The target was a carrier domain-containing protein from Nonomuraea, and the sequence used here may be just one domain of it. The site lay where helical stretches met a short loop and the very end of the chain. Our binder was a nanobody of 118 residues, numbered sequentially along the chain rather than by an antibody scheme.

Target sequence: MDELHEIVTSLIEKTLGMAAGELGPDTELNSAGLTSLRMVELLTELEERLSIEFPDEMIEPGTFRSARSLTDSVRRLVL

Starting nanobody: QVQLQESGGGLVQAGGSLRLSCAGSGRLSDAAELAWFRQAPGKEREFVSSIFSPDDLTVYRDSVKGRFTIARDNAANAVYLQMNSLKPEDTAVYYCAAKYRGESSGYWGQGTQVTVSS

Predicted complex (target, then binder):
Amino acid sequence: MDELHEIVTSLIEKTLGMAAGELGPDTELNSAGLTSLRMVELLTELEERLSIEFPDEMIEPGTFRSARSLTDSVRRLVL
Amino acid sequence: QVQLQESGGGLVQAGGSLRLSCAGSGRLSDAAELAWFRQAPGKEREFVSSIFSPDDLTVYRDSVKGRFTIARDNAANAVYLQMNSLKPEDTAVYYCAAKYRGESSGYWGQGTQVTVSS
């Protein structure tokens, strides 16, 4: 239980133009408007804000399915 | 290789404050992430706080948010954890950790004991 999920959720909301708190943890991001271009923008922002690099095998549809799945992937790249 | 050493732990009454310090043998300003974890007897080690380069984005465990503050001091090559409004449930050994870009595992200190009496 920590702020990482909140930070990832907030970055997704910002990328999709959603209001704070609007995005549920299991909402399908494709249905919420996560296009390929927005996914690249989101990935870039996460890598910059958290000083991480997503390995190529992690850049897949399952990773970007929801705020929860993306947060789980980010947890593998931080302490 | 980076060696980390915590200091500043001790015994304090509930409601009190402590500041933990972590010094490193390597450049902590180059770390992608600096963090504090803690482990109480019989429990798994748990995340407390992180600070990420380059913009010093901070992340906290929900139970310490608003009471603890992580800060980096590049001139002193140190990271700190200011702990206010301490509660008995904060009693644990506190560990400093650092992770560098491109490395799969982090470096860990030996830990410093924090004991909060009621």

Let's begin with how the two met. The target's tail, Leu77, Val78 and Leu79, lay against the nanobody's Glu33, Phe37 and Lys99. From the binding loop CDR2, Phe52 covered target Leu50 and Val78, Ser53 hydrogen-bonded to target Ser51, and Leu57 rested on target Ile7 and Arg49. The framework also took part, with Lys65 forming a salt bridge to target Glu3.

Every structure and binding effect here, however plausible, was computed and not measured. At each step, a script made mutations in the best design so far, which we'll call the template, and the variant was ranked against it.

## Step 1: Positions 33 and 35

We began in CDR1 with Glu33 to Ile and Ala35 to Ile, and the variant ranked far worse. Glu33 had rested against target Val78 and Leu79 and hydrogen-bonded to the Leu79 backbone, while Ala35 only grazed Leu79. The variant could not be placed reliably on the target. Isoleucine's side chain cannot make that hydrogen bond, and extra bulk at 35 may have crowded the tail, so either mutation could have been responsible.

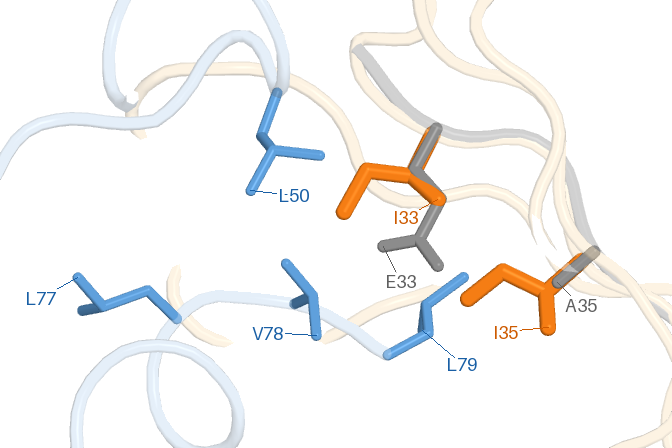
Glu33 to Ile and Ala35 to Ile, overlaid on the template's pose near target Leu50 and Leu77 to Leu79, with old side chains gray, new ones orange and target residues blue. Throughout, dashed lines are the polar contacts of just the one model drawn; the text counts only contacts that most of the models share.

## Step 2: Positions 29 and 101

Ser29 to Glu in CDR1, together with Arg101 to Gly in CDR3, left the ranking about where it was. Position 29 had no lasting contact with the target in either form. Arg101 had leaned on target Ser51, and glycine gave that up, which suggested the contact mattered little here. We kept the starting design.

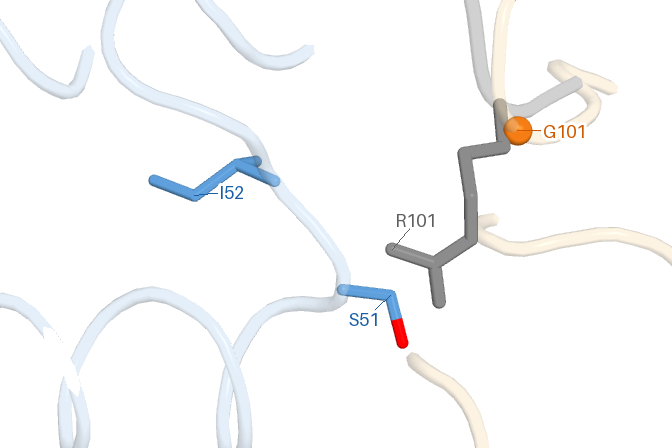
Arg101 to Gly, beside target Ser51 and Ile52.

## Step 3: Positions 33 and 59

Next came Glu33 to Gln in CDR1 and Val59 to Met in CDR2, and this pair ranked better. Glutamine kept the hydrogen bond to the target's Leu79 backbone, though it lost the packing against Val78. Val59 had packed only against target Glu3, whereas the longer, flexible methionine also reached Leu4 and Ile7. Covering those hydrophobic helix residues might have helped, as might removing a negative charge near the end of the target's chain. Both mutations entered the template.

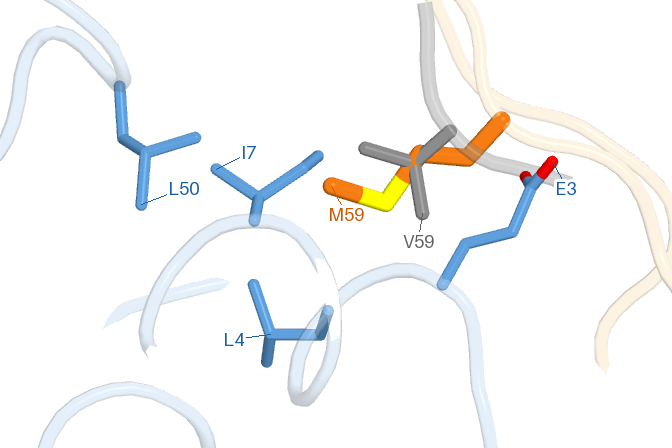
Val59 to Met, with target Glu3, Leu4, Ile7 and Leu50.

## Step 4: Position 32

Ala32 to Asn, alone in CDR1, ranked worse. Alanine had sat against target Ser51, and asparagine kept that contact while adding a hydrogen bond to the serine's backbone. So why the drop? The contacts did not say, but a larger polar group may have cost more in crowding and shed water than its new bond repaid.

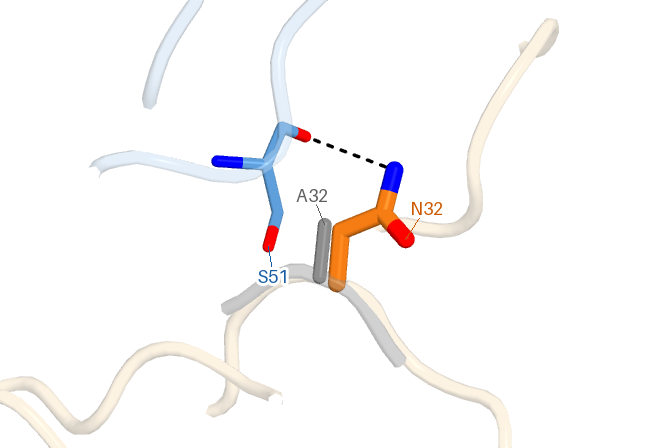
Ala32 to Asn, next to target Ser51.

## Step 5: Positions 52 and 54

Within CDR2, Phe52 to Leu and Pro54 to Tyr produced a far worse ranking. Phenylalanine had spanned target Leu50 and Val78, but leucine reached only Leu50. Proline had just brushed target Glu48 and Ser51, while tyrosine lay against Glu48 and Arg49. Elsewhere, the nanobody's Gln33 picked up Val78 and its Leu57 let go of Arg49. The smaller side chain at 52 may have left a hydrophobic gap, or losing proline may have loosened the loop.

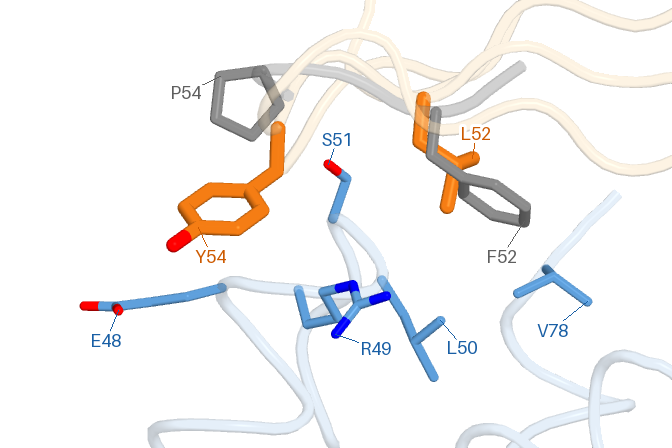
Phe52 to Leu and Pro54 to Tyr, among target Glu48, Arg49, Leu50, Ser51 and Val78.

## Step 6: Positions 29 and 33

Ser29 to Glu returned, now with Gln33 to Glu, and these CDR1 mutations made no real difference to the ranking. Position 29 again stayed clear of the target. Glutamate at 33 packed against target Leu79 and bonded to its backbone, just as glutamine had. That suggested shape and hydrogen bonding counted for more there than charge. The template kept Ser29 and Gln33.

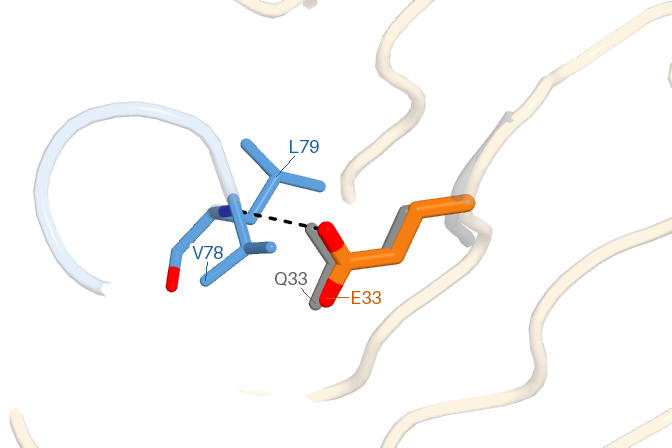
Gln33 to Glu, beside target Val78 and Leu79.

## Step 7: Positions 52 and 97

With Phe52 to Tyr in CDR2 and Ala97 to Ser in CDR3, the design ranked far worse. Phe52 had covered target Leu50 and Val78, and Ala97 had lightly touched Leu79; afterwards, no dependable binding arrangement emerged. Notice that each mutation added only a hydroxyl. Both did so beside hydrophobic target residues, where a polar group might have been buried without a partner, though we could not tell which mattered more.

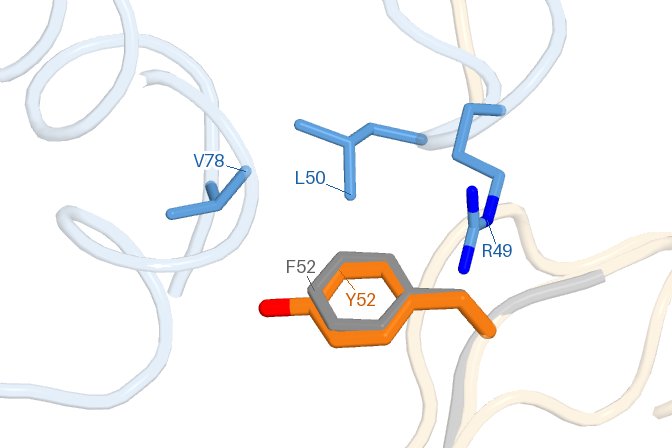
Phe52 to Tyr, superimposed on the template's pose, with target Arg49, Leu50 and Val78.

## Step 8: Positions 33 and 53

Gln33 to Tyr in CDR1, paired with Ser53 to Glu in CDR2, ranked far worse than the template. Gln33 had held the target's Leu79, and Ser53 had bonded to target Ser51 through both backbone and side chain. The variant's position on the target was too uncertain to read contacts from. A rigid ring may not have fitted beside the tail, and glutamate may have been unwelcome near the target's acidic Glu48 and Glu53.

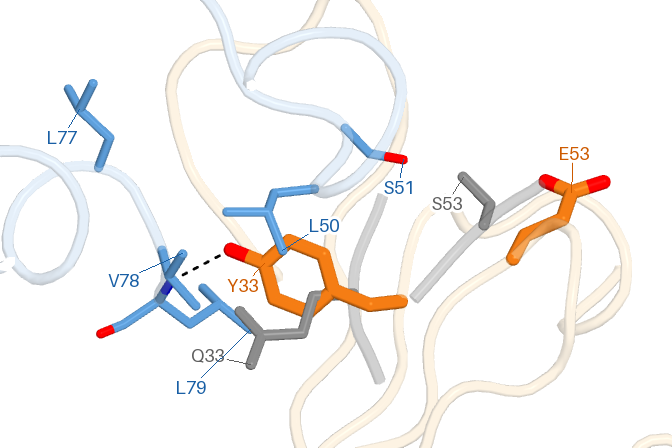
Gln33 to Tyr and Ser53 to Glu, with target Leu50, Ser51, Leu77, Val78 and Leu79.

## Step 9: Positions 32 and 33

Two neighbors in CDR1 changed together, Ala32 to Gln and Gln33 to Lys, and the ranking came out far worse. Alanine had touched target Ser51 and glutamine had gripped Leu79, but the variant found no convincing placement. Glutamine at 32 added bulk where asparagine had already done poorly. Lysine at 33 could donate hydrogen bonds but not accept them, and it brought a positive charge near the nanobody's own Lys99. Either could have upset the fit.

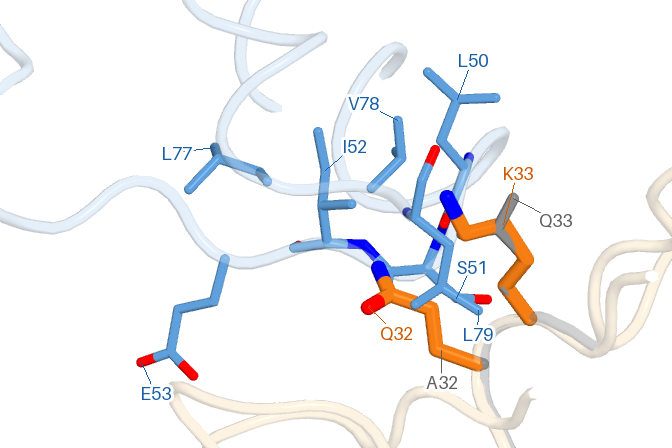
Ala32 to Gln and Gln33 to Lys, laid over the template's pose, with target Leu50 to Glu53 and Leu77 to Leu79.

## Step 10: Positions 32 and 53

Ala32 to Gly in CDR1 and Ser53 to Arg in CDR2 gave a design that ranked better. Both actually reduced their contact with target Ser51: glycine scarcely reached it, and arginine kept only the backbone hydrogen bond. The gains appeared at the nanobody's Gln33, which now bonded to the backbone of target Leu77 and packed against Val78. Perhaps glycine let CDR1 settle closer to the tail, or arginine's charge suited this acidic target. Neither was tested alone, and both were carried forward.

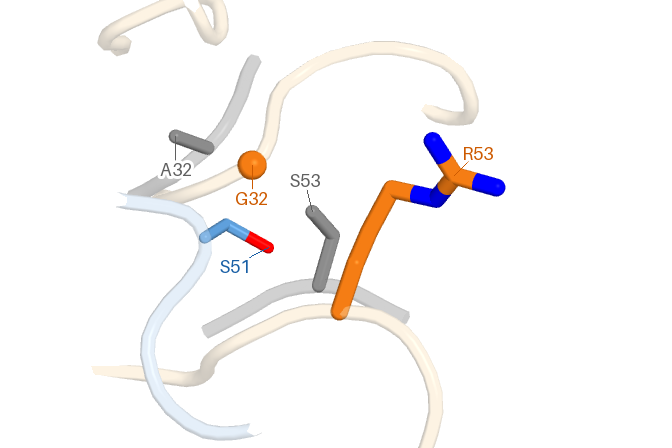
Ala32 to Gly and Ser53 to Arg, around target Ser51.

## Step 11: Position 99

A single mutation in CDR3, Lys99 to Trp, ranked far worse. Lysine had done double duty, bonding to the backbone of target Leu77 while lying along Leu79. With tryptophan, the prediction no longer settled on a clear complex. The tail apparently needed a slender side chain with a charged, hydrogen-bonding tip, which a broad ring could not imitate.

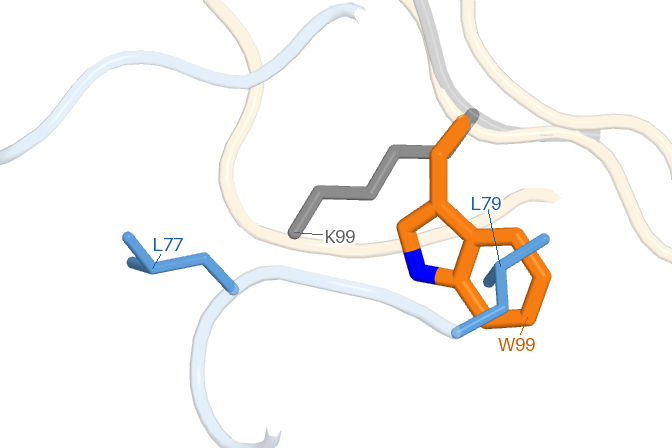
Lys99 to Trp, placed on the template's pose beside target Leu77 and Leu79.

## Step 12: Positions 55 and 59

Back in CDR2, Asp55 to Glu and Met59 to Tyr ranked far worse. Aspartate had hardly reached target Arg49, and the longer glutamate formed a salt bridge with it. Tyrosine kept methionine's contacts with target Glu3 and Leu4 but traded Ile7 for Met1. Meanwhile, the nanobody's Gln33 lost its bond to Leu77, and its Ala97, which packed against Leu79 in the template, lost that contact. The stiff ring may have shifted the binder; whatever the cause, a new salt bridge did not make up for it.

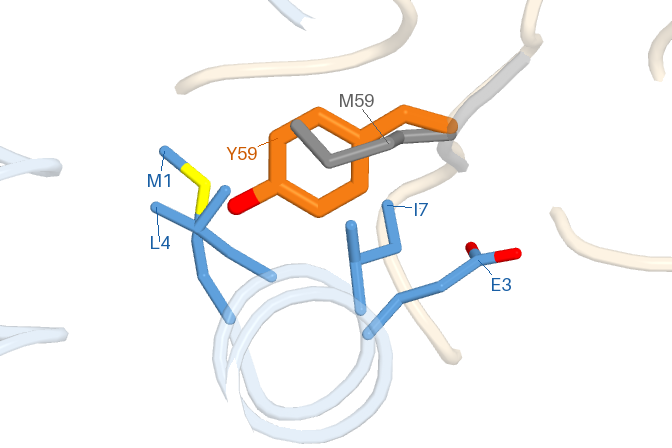
Met59 to Tyr, with target Met1, Glu3, Leu4 and Ile7.

## Step 13: Position 57

Leu57 to Thr, in CDR2, ranked about level with the template. Leucine had packed against target Ile7, while the shorter threonine only skimmed Ile7 and Arg49. Close packing there seemed to be dispensable, but with nothing gained, leucine stayed.

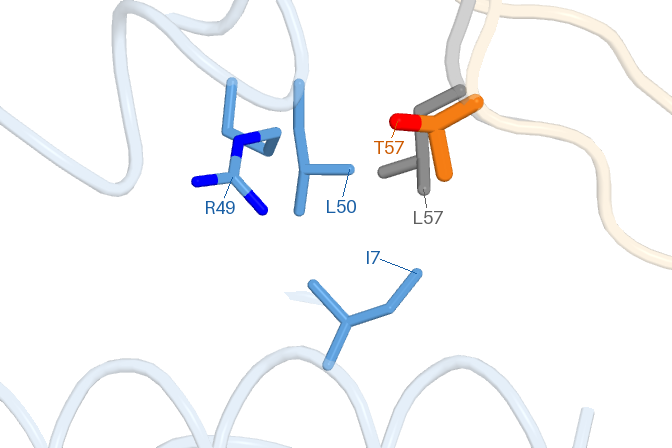
Leu57 to Thr, near target Ile7, Arg49 and Leu50.

## Step 14: Position 57 again

At the same position, Leu57 to Lys ranked worse. Lysine still lay against target Ile7, but the nanobody's Gln33 lost its bond to Leu77 and its Ala97 came away from Leu79. Since threonine had been tolerated, the likelier trouble was a positive charge beside hydrophobic Ile7 and the target's own Arg49.

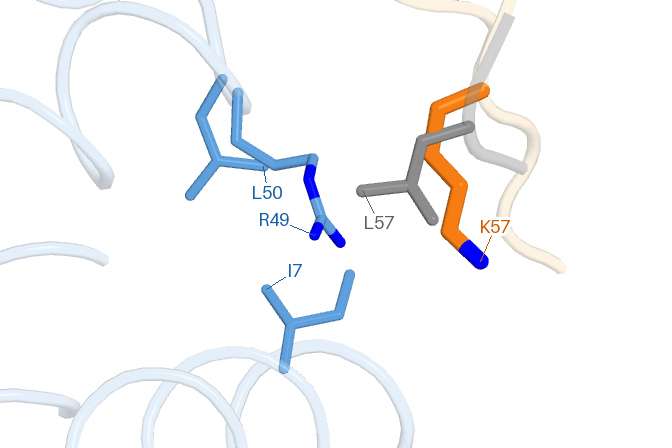
Leu57 to Lys, near target Ile7, Arg49 and Leu50.

## Step 15: Position 102

The ranking was worse for Gly102 to Ile, in CDR3. Glycine had only brushed target Glu53, and isoleucine packed against it. However, the nanobody's Arg101 lost its own packing against that glutamate, and Ala97 lost Leu79. A hydrophobic side chain was probably a poor partner for an acid, and the loop may have relied on glycine's flexibility.

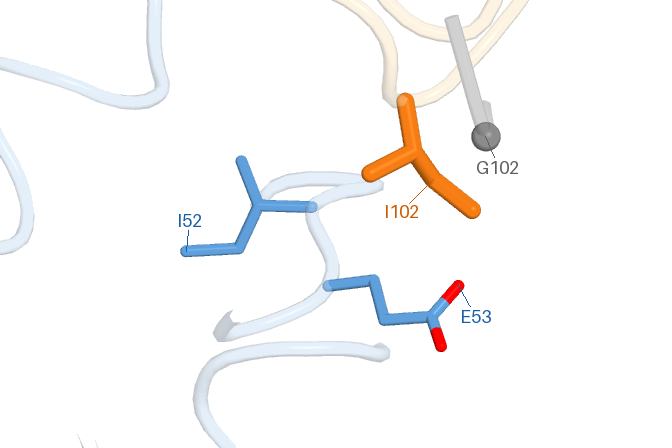
Gly102 to Ile, beside target Ile52 and Glu53.

## Step 16: Position 59

Met59 to Val restored the original CDR2 residue, and the ranking hardly moved. Methionine had covered target Glu3, Leu4 and Ile7, whereas valine just grazed Glu3 and Ile7. The nanobody's Gln33 bond to Leu77 and Ala97 contact with Leu79 also disappeared, so those losses alone probably did not explain steps 12 and 14. Methionine stayed, but this result cautioned against giving it sole credit for step 3.

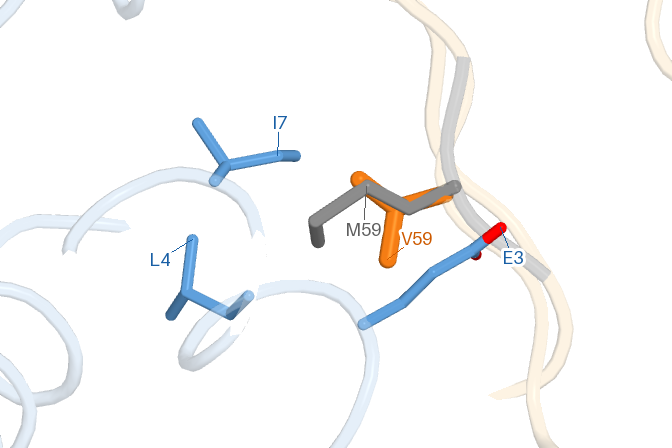
Met59 to Val, with target Glu3, Leu4 and Ile7.

## Step 17: Position 31

Ala31 to Phe, in CDR1, ranked better and joined the template. Neither residue made a lasting contact with the target, so the interface offered no direct explanation. The ring may have steadied CDR1 from within the nanobody, but that remained a guess.

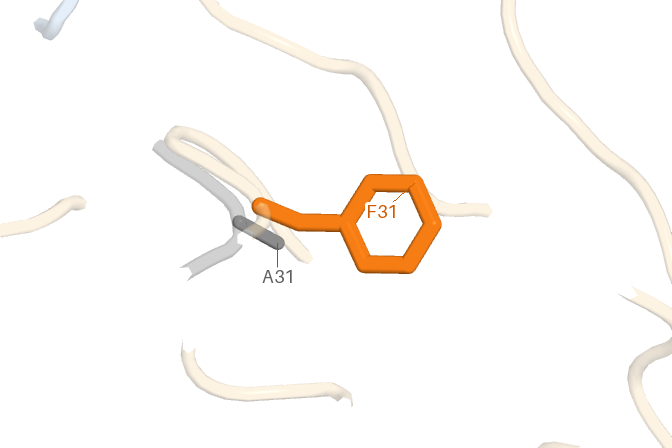
Ala31 to Phe, with no target residue close enough to be drawn.

## What this target wanted

The design from step 17 was the best overall. It ranked far better than the start, with a confidently predicted interface, and carried Ala31 to Phe, Ala32 to Gly, Glu33 to Gln, Ser53 to Arg and Val59 to Met.

Final nanobody: QVQLQESGGGLVQAGGSLRLSCAGSGRLSDFGQLAWFRQAPGKEREFVSSIFRPDDLTMYRDSVKGRFTIARDNAANAVYLQMNSLKPEDTAVYYCAAKYRGESSGYWGQGTQVTVSS

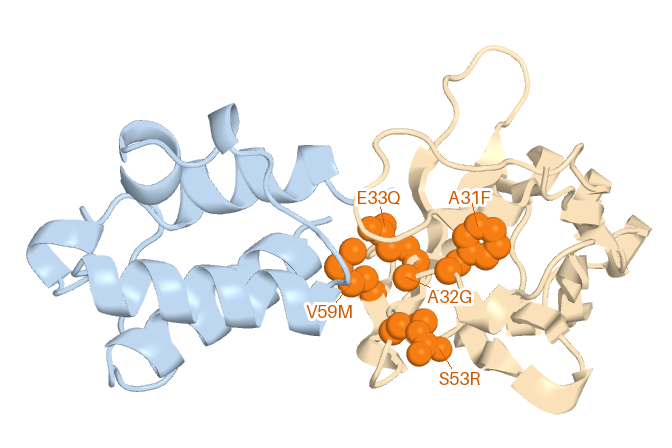
The whole final complex, with the target pale blue, the nanobody pale orange and the side chains that differ from the start as orange spheres.

Above all, the predictions favored a close fit around the target's tail. That meant glutamine or glutamate at nanobody position 33 and lysine at 99 to bond with the backbone, with Ala35, Phe37 and Ala97 against target Leu79, and Phe52 across target Leu50 and Val78. Near target Ser51, they favored a tiny residue at 32, with glycine alongside Arg53 doing best. On the target's first helix, the nanobody's Tyr60 and Lys65 held Glu3, while 57 accepted leucine or threonine and 59 methionine or valine. The nanobody's Arg101 ended in a salt bridge with target Glu53, though it had seemed dispensable early on, and Phe31 helped without a steady contact.

As for what to avoid, the predictions went against Asn32, Lys57, Trp99 and Ile102 individually. In paired mutations, they also disfavored replacing Phe52, putting isoleucine, tyrosine or lysine at 33, and putting tyrosine at 59. An added contact was no guarantee of a better rank, and the favored designs kept slender polar side chains on the tail's backbone and nonpolar ones against its leucine and valine side chains.